Interface chemistry of a minibinder against an Imm26 family immunity protein

This site on an Imm26 family immunity protein from Sphingobacteriaceae asks a binder to satisfy exposed backbone, cover nonpolar side chains and accommodate nearby charges, all at once. Every structure and effect described here comes from structure prediction, and no binding was measured.

Target: MLKQKEAPGAFFKVKIDECSHTYGRIIANNVYAFYDFKTDKDESDLSLIEQSKIIFKILVNHRPIKSGAWKIVGISELSNELKKTVPFFIQEIGNLSVCWIDRNGTRERAEFQECNGLERLAVWDQIHVEKRISDYYHGVQNKYSQGLELKIPTDMG

Starting binder, 92 residues: MRRLALDAVDELLRNRRVAEALRRVREEEPSVQVDALSADERTRYELDIERLDPDDDDSPLVAHVKAYRVDDPDSTTSIDVLLSEGPPFDPD

In silico complex, binder last:
């Protein structure tokens, strides 16, 4: 039986620990959002999940969905807000003042300050995403997101 | 626009030469150069793969993947990849 169709709007379940889980959502090709919604029960009302804030939106490879590790639990149409392209920043290796912002595969030169608050154009794997989620719910700073923060060029400070 | 498509990233992570290069960057040396064919074998890429912060033991393991088509070097693009244990492979 066909049960895991990767489509924008699909919700998927992600384990936090042995007793609790949360949900993420496919919002575009390789772009996934993760909700601030912790529960010990299977949630059948997707609108309750959707009312929660999104804690981060990142690029993730398809493996956890394709393998079934993150089980799809339902689908609904994305809101207009979630249909907006998520920007990601790029910094040139060897020249951190050279920055770009990627929007849906189109990248444009950007000023360093325009990258503040954006996620880096980096593909996350299942185990790293799960650690970031766990760290969030334990109130701990996640080392992967810290290491991917915008790096300050030496001549700026 | 000249970036690697994200579907192509998934495919390249399964390419044996690229997966081995990513393993080498994770475990052995800070940078590797490798060539790989696209899944349909019609496009040849050169890839430069290097650690983002190779001298910082506290930094997460991230590879910066820079690629270009051999027949169009101006087609260069890049993406970062968080490194995990072992290369991905097709399920049986």
């Amino acid at each position: 039986m066909l049960k895991q169709k990767e489509a924008p709007g699909a919700f998927f379940k992600v384990k936090i620990d042995e007793c609790s889980h949360t949900y993420g959502r496919i919002i575009a090709n390789n772009v996934y959002a993760f909700y601030d919604f912790k529960t010990d029960k299977d949630e059948s009302d997707l609108s309750l999940i959707e009312q929660s804030k999104i804690i981060f939106k990142i690029l993730v490879n398809h493996r956890p969905i394709k393998s079934g590790a993150w089980k799809i639990v339902g689908i609904s149409e994305l809101s207009n807000e979630l249909k907006k392209t998520v920007p990601f920043f790029i910094q040139e290796i060897g020249n951190l003042s050279v920055c770009w912002i990627d929007r849906n595969g189109t990248r444009e030169r950007a000023e360093f300050q325009e990258c503040n608050g954006l996620e880096r154009l980096a593909v996350w794997d299942q185990i790293h995403v799960e650690k970031r989620i766990s760290d969030y719910y334990h109130g701990v700073q996640n080392k992967y997101s810290q290491g991917l923060e915008l790096k300050i060029p030496t001549d700026m400070g | 626009m000249r970036r690697l498509a994200l579907d192509a990233v998934d495919e390249l992570l399964r390419n044996r030469r690229v997966a081995e290069a990513l393993r080498r960057v994770r475990e052995e040396e800070p940078s590797v150069q490798v060539d790989a064919l696209s899944a349909d074998e019609r496009t040849r890429y050169e890839l430069d793969i290097e650690r983002l912060d190779p001298d910082d033991d506290d930094s997460p393991l991230v590879a910066h993947v820079k690629a270009y088509r051999v027949d169009d070097p101006d087609s260069t693009t890049s993406i970062d990849v968080l490194l995990s244990e072992g290369p991905p492979f097709d399920p049986d």

At the outset, the binder's fourth strand pairs with the backbone of target Leu121 and Val123. Binder Leu82 rests against target Trp124, His128, Tyr144 and Leu148, and the first helix lies by target Asn30. Each variant is made from the best design so far, called the parent, and is compared with it.

(1) In a word, the prediction for I79V is better. In the fourth strand, Ile79 touches target Leu121 and Val123, whereas valine touches Leu121 and Ala122. The binder shifts, and its Leu52 trades target Ile93 for Tyr144, Gly147 and Leu148. Removing one methylene may let the strand seat more comfortably. The mutation is kept.

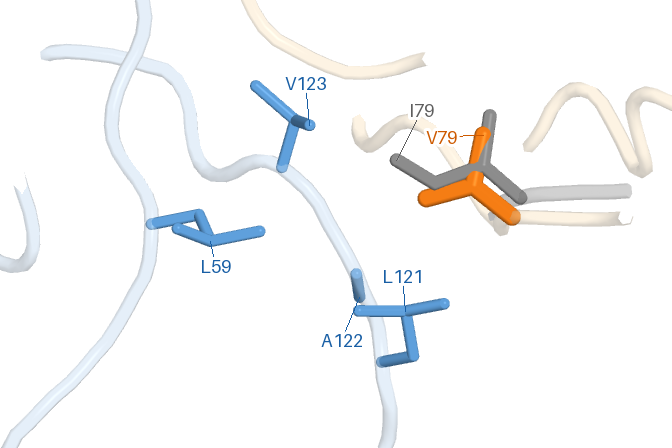
I79V beside target Leu59, Leu121, Ala122 and Val123, with the old side chain gray, the new one orange and target residues blue. In every panel, a dashed line is a polar contact in that particular model; only those that persist from model to model count as bonds in the text.

(2) Where E27R/I49V/S84E/D90N is made, predicted affinity climbs. Only position 84, in the loop after the fourth strand, meets the target: serine grazes the surface, while the longer glutamate lies against Ile127. The binder moves again, bringing its Leu13 onto target Val123 and returning its Glu50 to Ile93. No single mutation can be credited, and all four are carried forward.

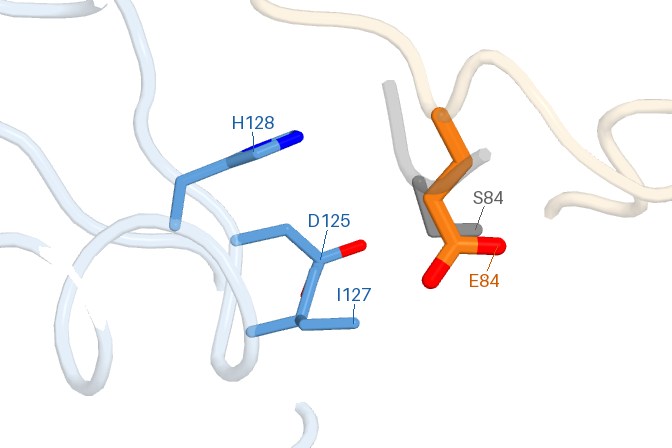
S84E with target Asp125, Ile127 and His128.

(3) Against the target, V9L/A19K/D80A is predicted to outperform the parent. Ala80 gives up the aspartate's salt bridge to target Arg120, but nestles against Arg120 and Ala122 and preserves the strand pairing. In the first helix, Leu9 only brushes target Val123, where valine touched Asn30; position 19 stays clear. As the binder shifts, its Met1 forms a backbone hydrogen bond with target Arg107, and its Arg2 bonds to Thr106. This N-terminal anchoring may contribute to the gain. The variant becomes the parent.

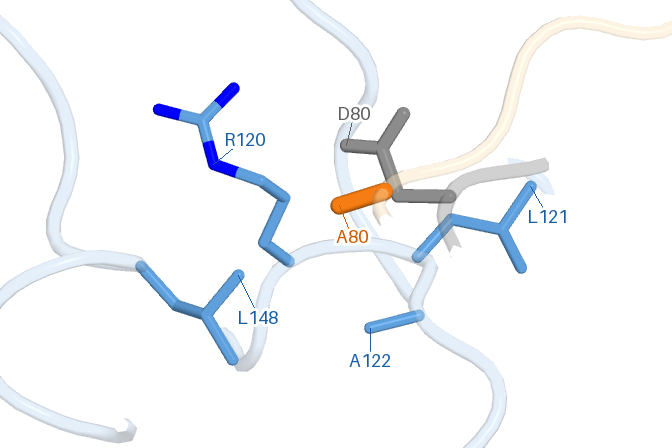
D80A with target Arg120, Leu121, Ala122 and Leu148.

(4) If the binder acquires R2A/R3Q/D10N/E84R, the complex is expected to be much less stable. Arg2 loses its hydrogen bonds to target Asn104 and Thr106, Arg3 its salt bridge to Asp102, and Asp10 its salt bridge to Arg63. The new Arg84 pairs with target Asp125 but also approaches the like-charged Arg63. One new ion pair apparently cannot offset these losses, and the parent stands.

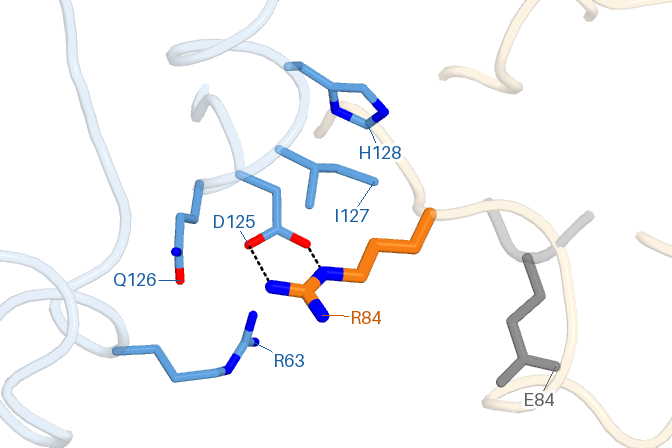
E84R with target Arg63, Asp125, Gln126, Ile127 and His128, the old binder superposed on the new pose.

(5) In the modelled complex, L6M/S78E/P87R binds far less favorably than the parent. In the first helix, Met6 keeps target Asn30 and Val123 but misses Leu59. Glu78 gains a salt bridge to target Arg107, while the binder shifts and Met1 releases that same arginine. Position 87 makes no lasting contact. None of the mutations is retained.

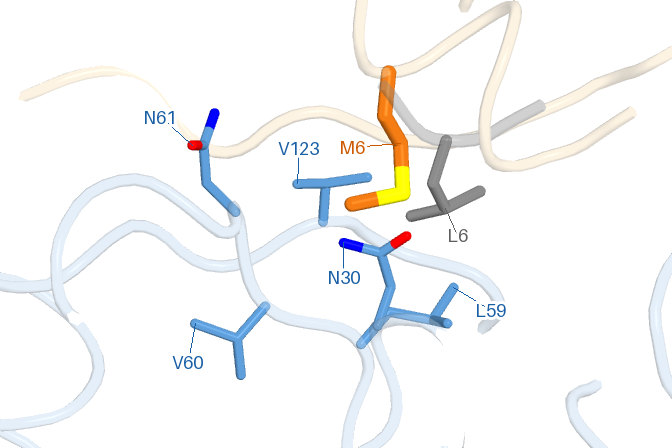
L6M with target Asn30, Leu59, Val60, Asn61 and Val123.

(6) The computed verdict on M1G/R2E/Q33N/A80D is much worse. Gly1 lets go of target Arg107, Glu2 lacks the arginine's hydrogen bonds, and Arg3 leaves Gly105. Asp80 keeps the strand pairing without recovering its salt bridge to target Arg120, and position 33 is off the interface. Detachment of the N-terminus is a plausible cause. The parent remains.

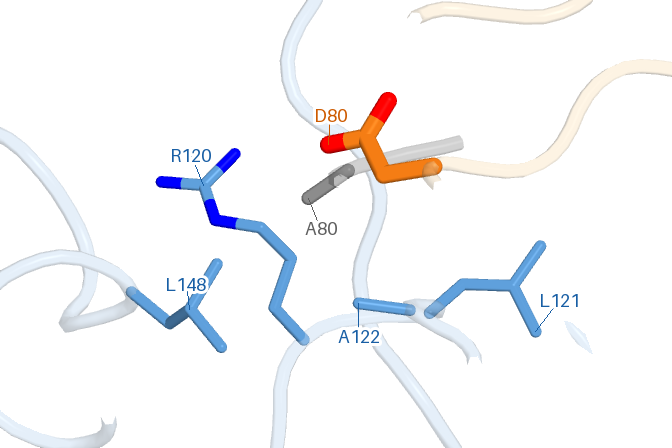
A80D with target Arg120, Leu121, Ala122 and Leu148.

(7) With L6M/E85P/P87R, predicted affinity falls sharply. Met6 again misses target Leu59, and binder Leu52 loses Leu148. Loop positions 85 and 87 have no steady partner before or after. These modest changes hardly explain so large a drop, and the variant is set aside.

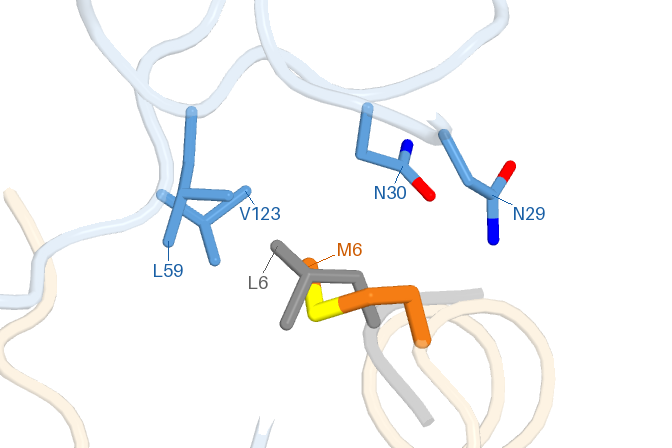
L6M with target Asn29, Asn30, Leu59 and Val123.

(8) R2M/A80V/L82I performs far below the parent in the model. Met2 cannot make the arginine's side-chain hydrogen bonds, and Arg3 loses target Asp102. Val80 no longer touches target Arg120, and Ile82 no longer reaches Tyr144. Branching close to the backbone may fit poorly at these two strand positions, although the N-terminal losses confound that reading. Nothing is kept.

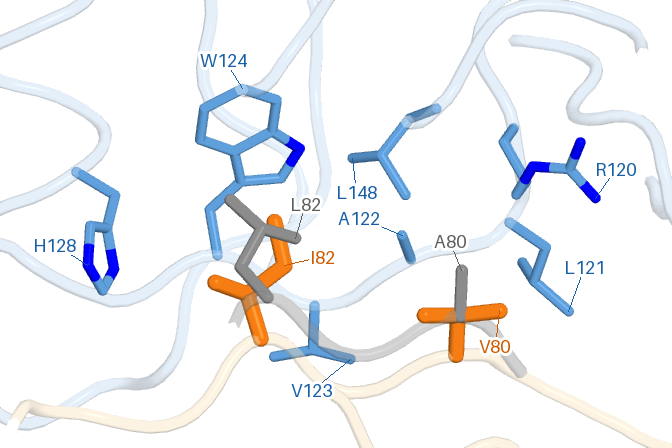
L82I and A80V with target Arg120, Leu121, Ala122, Val123, Trp124, His128 and Leu148.

(9) Given K66H/A80Q/L83S/E85I, the complex is predicted to be far less stable. The model cannot place this binder reliably, so its contacts are unknown. In the parent, Lys66 of the third strand pairs with target Glu92, Ala80 fits against Arg120 and Ala122, and the Leu83 backbone bonds to Tyr144. Lost charge or added bulk could be responsible. The parent stands.

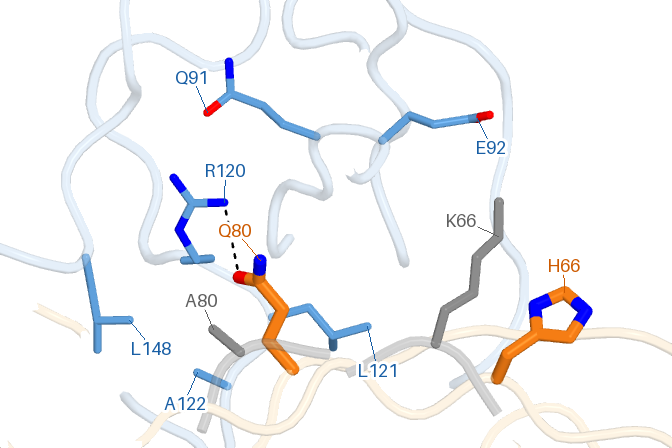
A80Q and K66H with target Gln91, Glu92, Arg120, Leu121, Ala122 and Leu148.

(10) P87R is modelled to bind much less favorably than the parent. Neither residue holds a target contact, yet the binder shifts, Met1 and Arg2 lose target Arg107 and Thr106, and Leu6 leaves Leu59. Proline may restrain the C-terminal loop in a way that matters indirectly. P87R could therefore account for variants 5 and 7, leaving the effect of L6M unresolved. Proline stays.

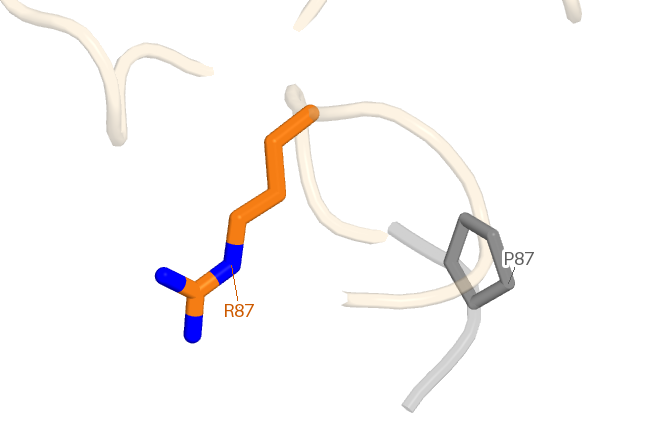
P87R, with the old binder superposed on the new pose and no target residue near enough to draw.

(11) For R14Q/L52F/P54Y/L82K, the prediction is far worse, with no dependable binding arrangement. The parent's Leu52 sits in a loop among target Ile93, Arg120, Leu148 and Lys151, where phenylalanine may be too bulky. Lys82 would bring charge into a largely aromatic patch. Gln14 removes a like-charge pairing with target Arg63, and Pro54 has no partner to lose. The variant is dropped.

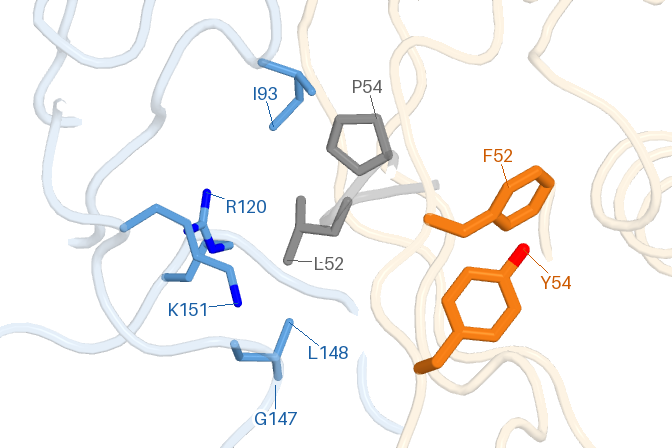
L52F and P54Y, superposed on the parent's pose, with target Ile93, Arg120, Gly147, Leu148 and Lys151.

(12) Where P91A is made, predicted affinity is essentially preserved. Neither side chain engages the target, and this proline near the C-terminus appears more dispensable than Pro87. With no clear gain, the parent is retained.

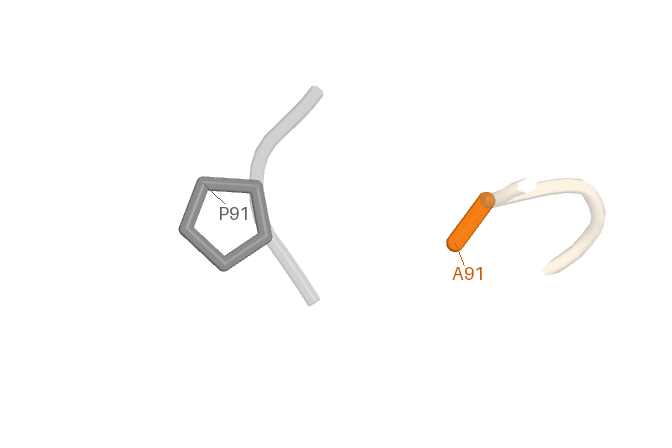
P91A, with the old binder superposed on the new pose and no target residue within drawing range.

(13) E50M/L52Q/H64V/E84I is expected to perform far worse than the parent, and its placement is uncertain. The parent's Glu50, Leu52 and His64 all touch target Ile93, while Glu84 merely skims His128. Replacing that whole cluster, including a polar residue for leucine, may uncover the isoleucine. The mutations are discarded.

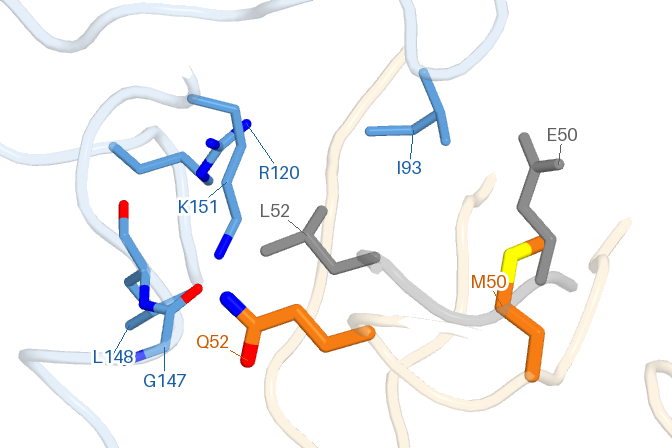
L52Q and E50M, superposed on the parent's pose, with target Ile93, Arg120, Gly147, Leu148 and Lys151.

(14) Should the binder take on R2I/L52F/S78R, the computed complex becomes much less stable, again without a trustworthy position. Ile2 lacks the polar group that reaches target Asn104 and Thr106, Phe52 enlarges a well-surrounded side chain, and Arg78 could repel target Arg107. Their effects cannot be separated, and the parent remains.

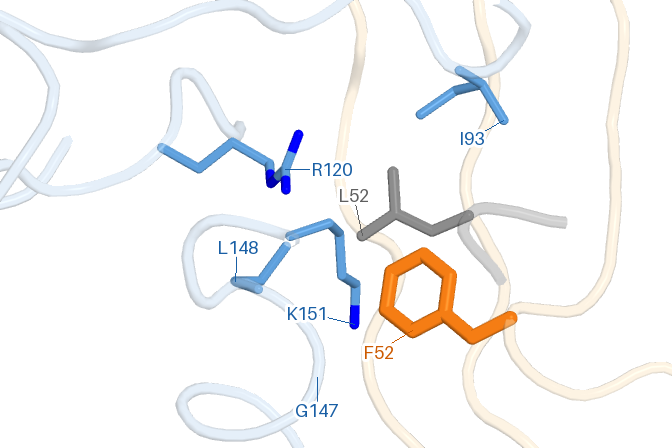
L52F, superposed on the parent's pose, with target Ile93, Arg120, Gly147, Leu148 and Lys151.

(15) In the model, L6T/R14E/K66N/A80L binds far less favorably. The shorter Thr6 retains only target Val123, Glu14 leaves Arg63, and Asn66 forfeits the salt bridge to Glu92. Leu80 loses the backbone bond to target Leu121, suggesting that bulk disturbs the strand pairing. The variant is not adopted.

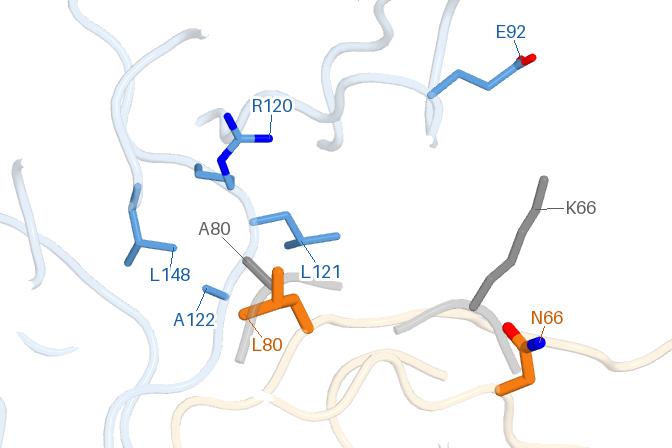
A80L and K66N with target Glu92, Arg120, Leu121, Ala122 and Leu148.

(16) R3H/R14E/E50D/L82Q is, by prediction, much worse. Glu14 turns repulsion into a salt bridge with target Arg63, but binder Asp10 loses its own. Gln82 hydrogen-bonds to target His128 and Tyr144 while giving up Trp124. His3 loses target Asp102, and Asp50 still touches Ile93. The new polar contacts seem not to repay those lost, so the parent stands.

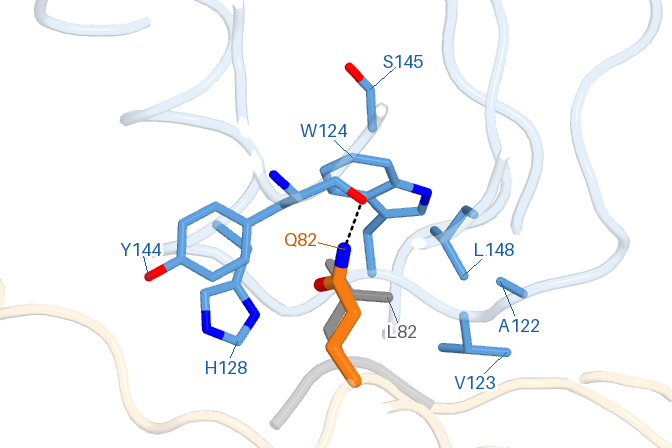
L82Q with target Ala122, Val123, Trp124, His128, Tyr144, Ser145 and Leu148.

The best design is variant 3, which carries V9L/A19K/E27R/I49V/I79V/D80A/S84E/D90N. It is predicted to bind far better than the starting binder, with a confidently modelled interface.

Final binder: MRRLALDALDELLRNRRVKEALRRVRREEPSVQVDALSADERTRYELDVERLDPDDDDSPLVAHVKAYRVDDPDSTTSVAVLLEEGPPFNPD

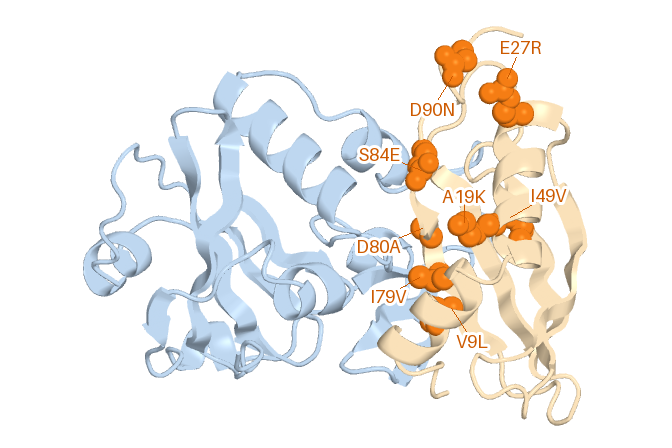
The final complex, with the target pale blue, the binder pale orange and side chains that differ from the start as orange spheres.

The predictions favor a binder strand paired with target Leu121 and Val123, with valine at position 79 and a small residue at 80. They favor leucines at three nonpolar contacts: position 82 against target Trp124, His128, Tyr144 and Leu148, position 52 between Ile93 and Leu148, and position 6 on Leu59 and Val123. Around this core, the preferred binder lays Met1, Arg2 and Arg3 along the target segment from Asp102 to Arg107, and pairs Asp10 with target Arg63 and Lys66 with target Glu92.

The models argue against stripping the N-terminal arginines, adding bulk at 52 or 80, making 52 or 82 polar, and trading existing contacts for a new salt bridge. Most of this evidence comes from combined mutations. Only the benefit of I79V, the cost of P87R and the neutrality of P91A are isolated, and P87R shows that a residue can matter without touching the target.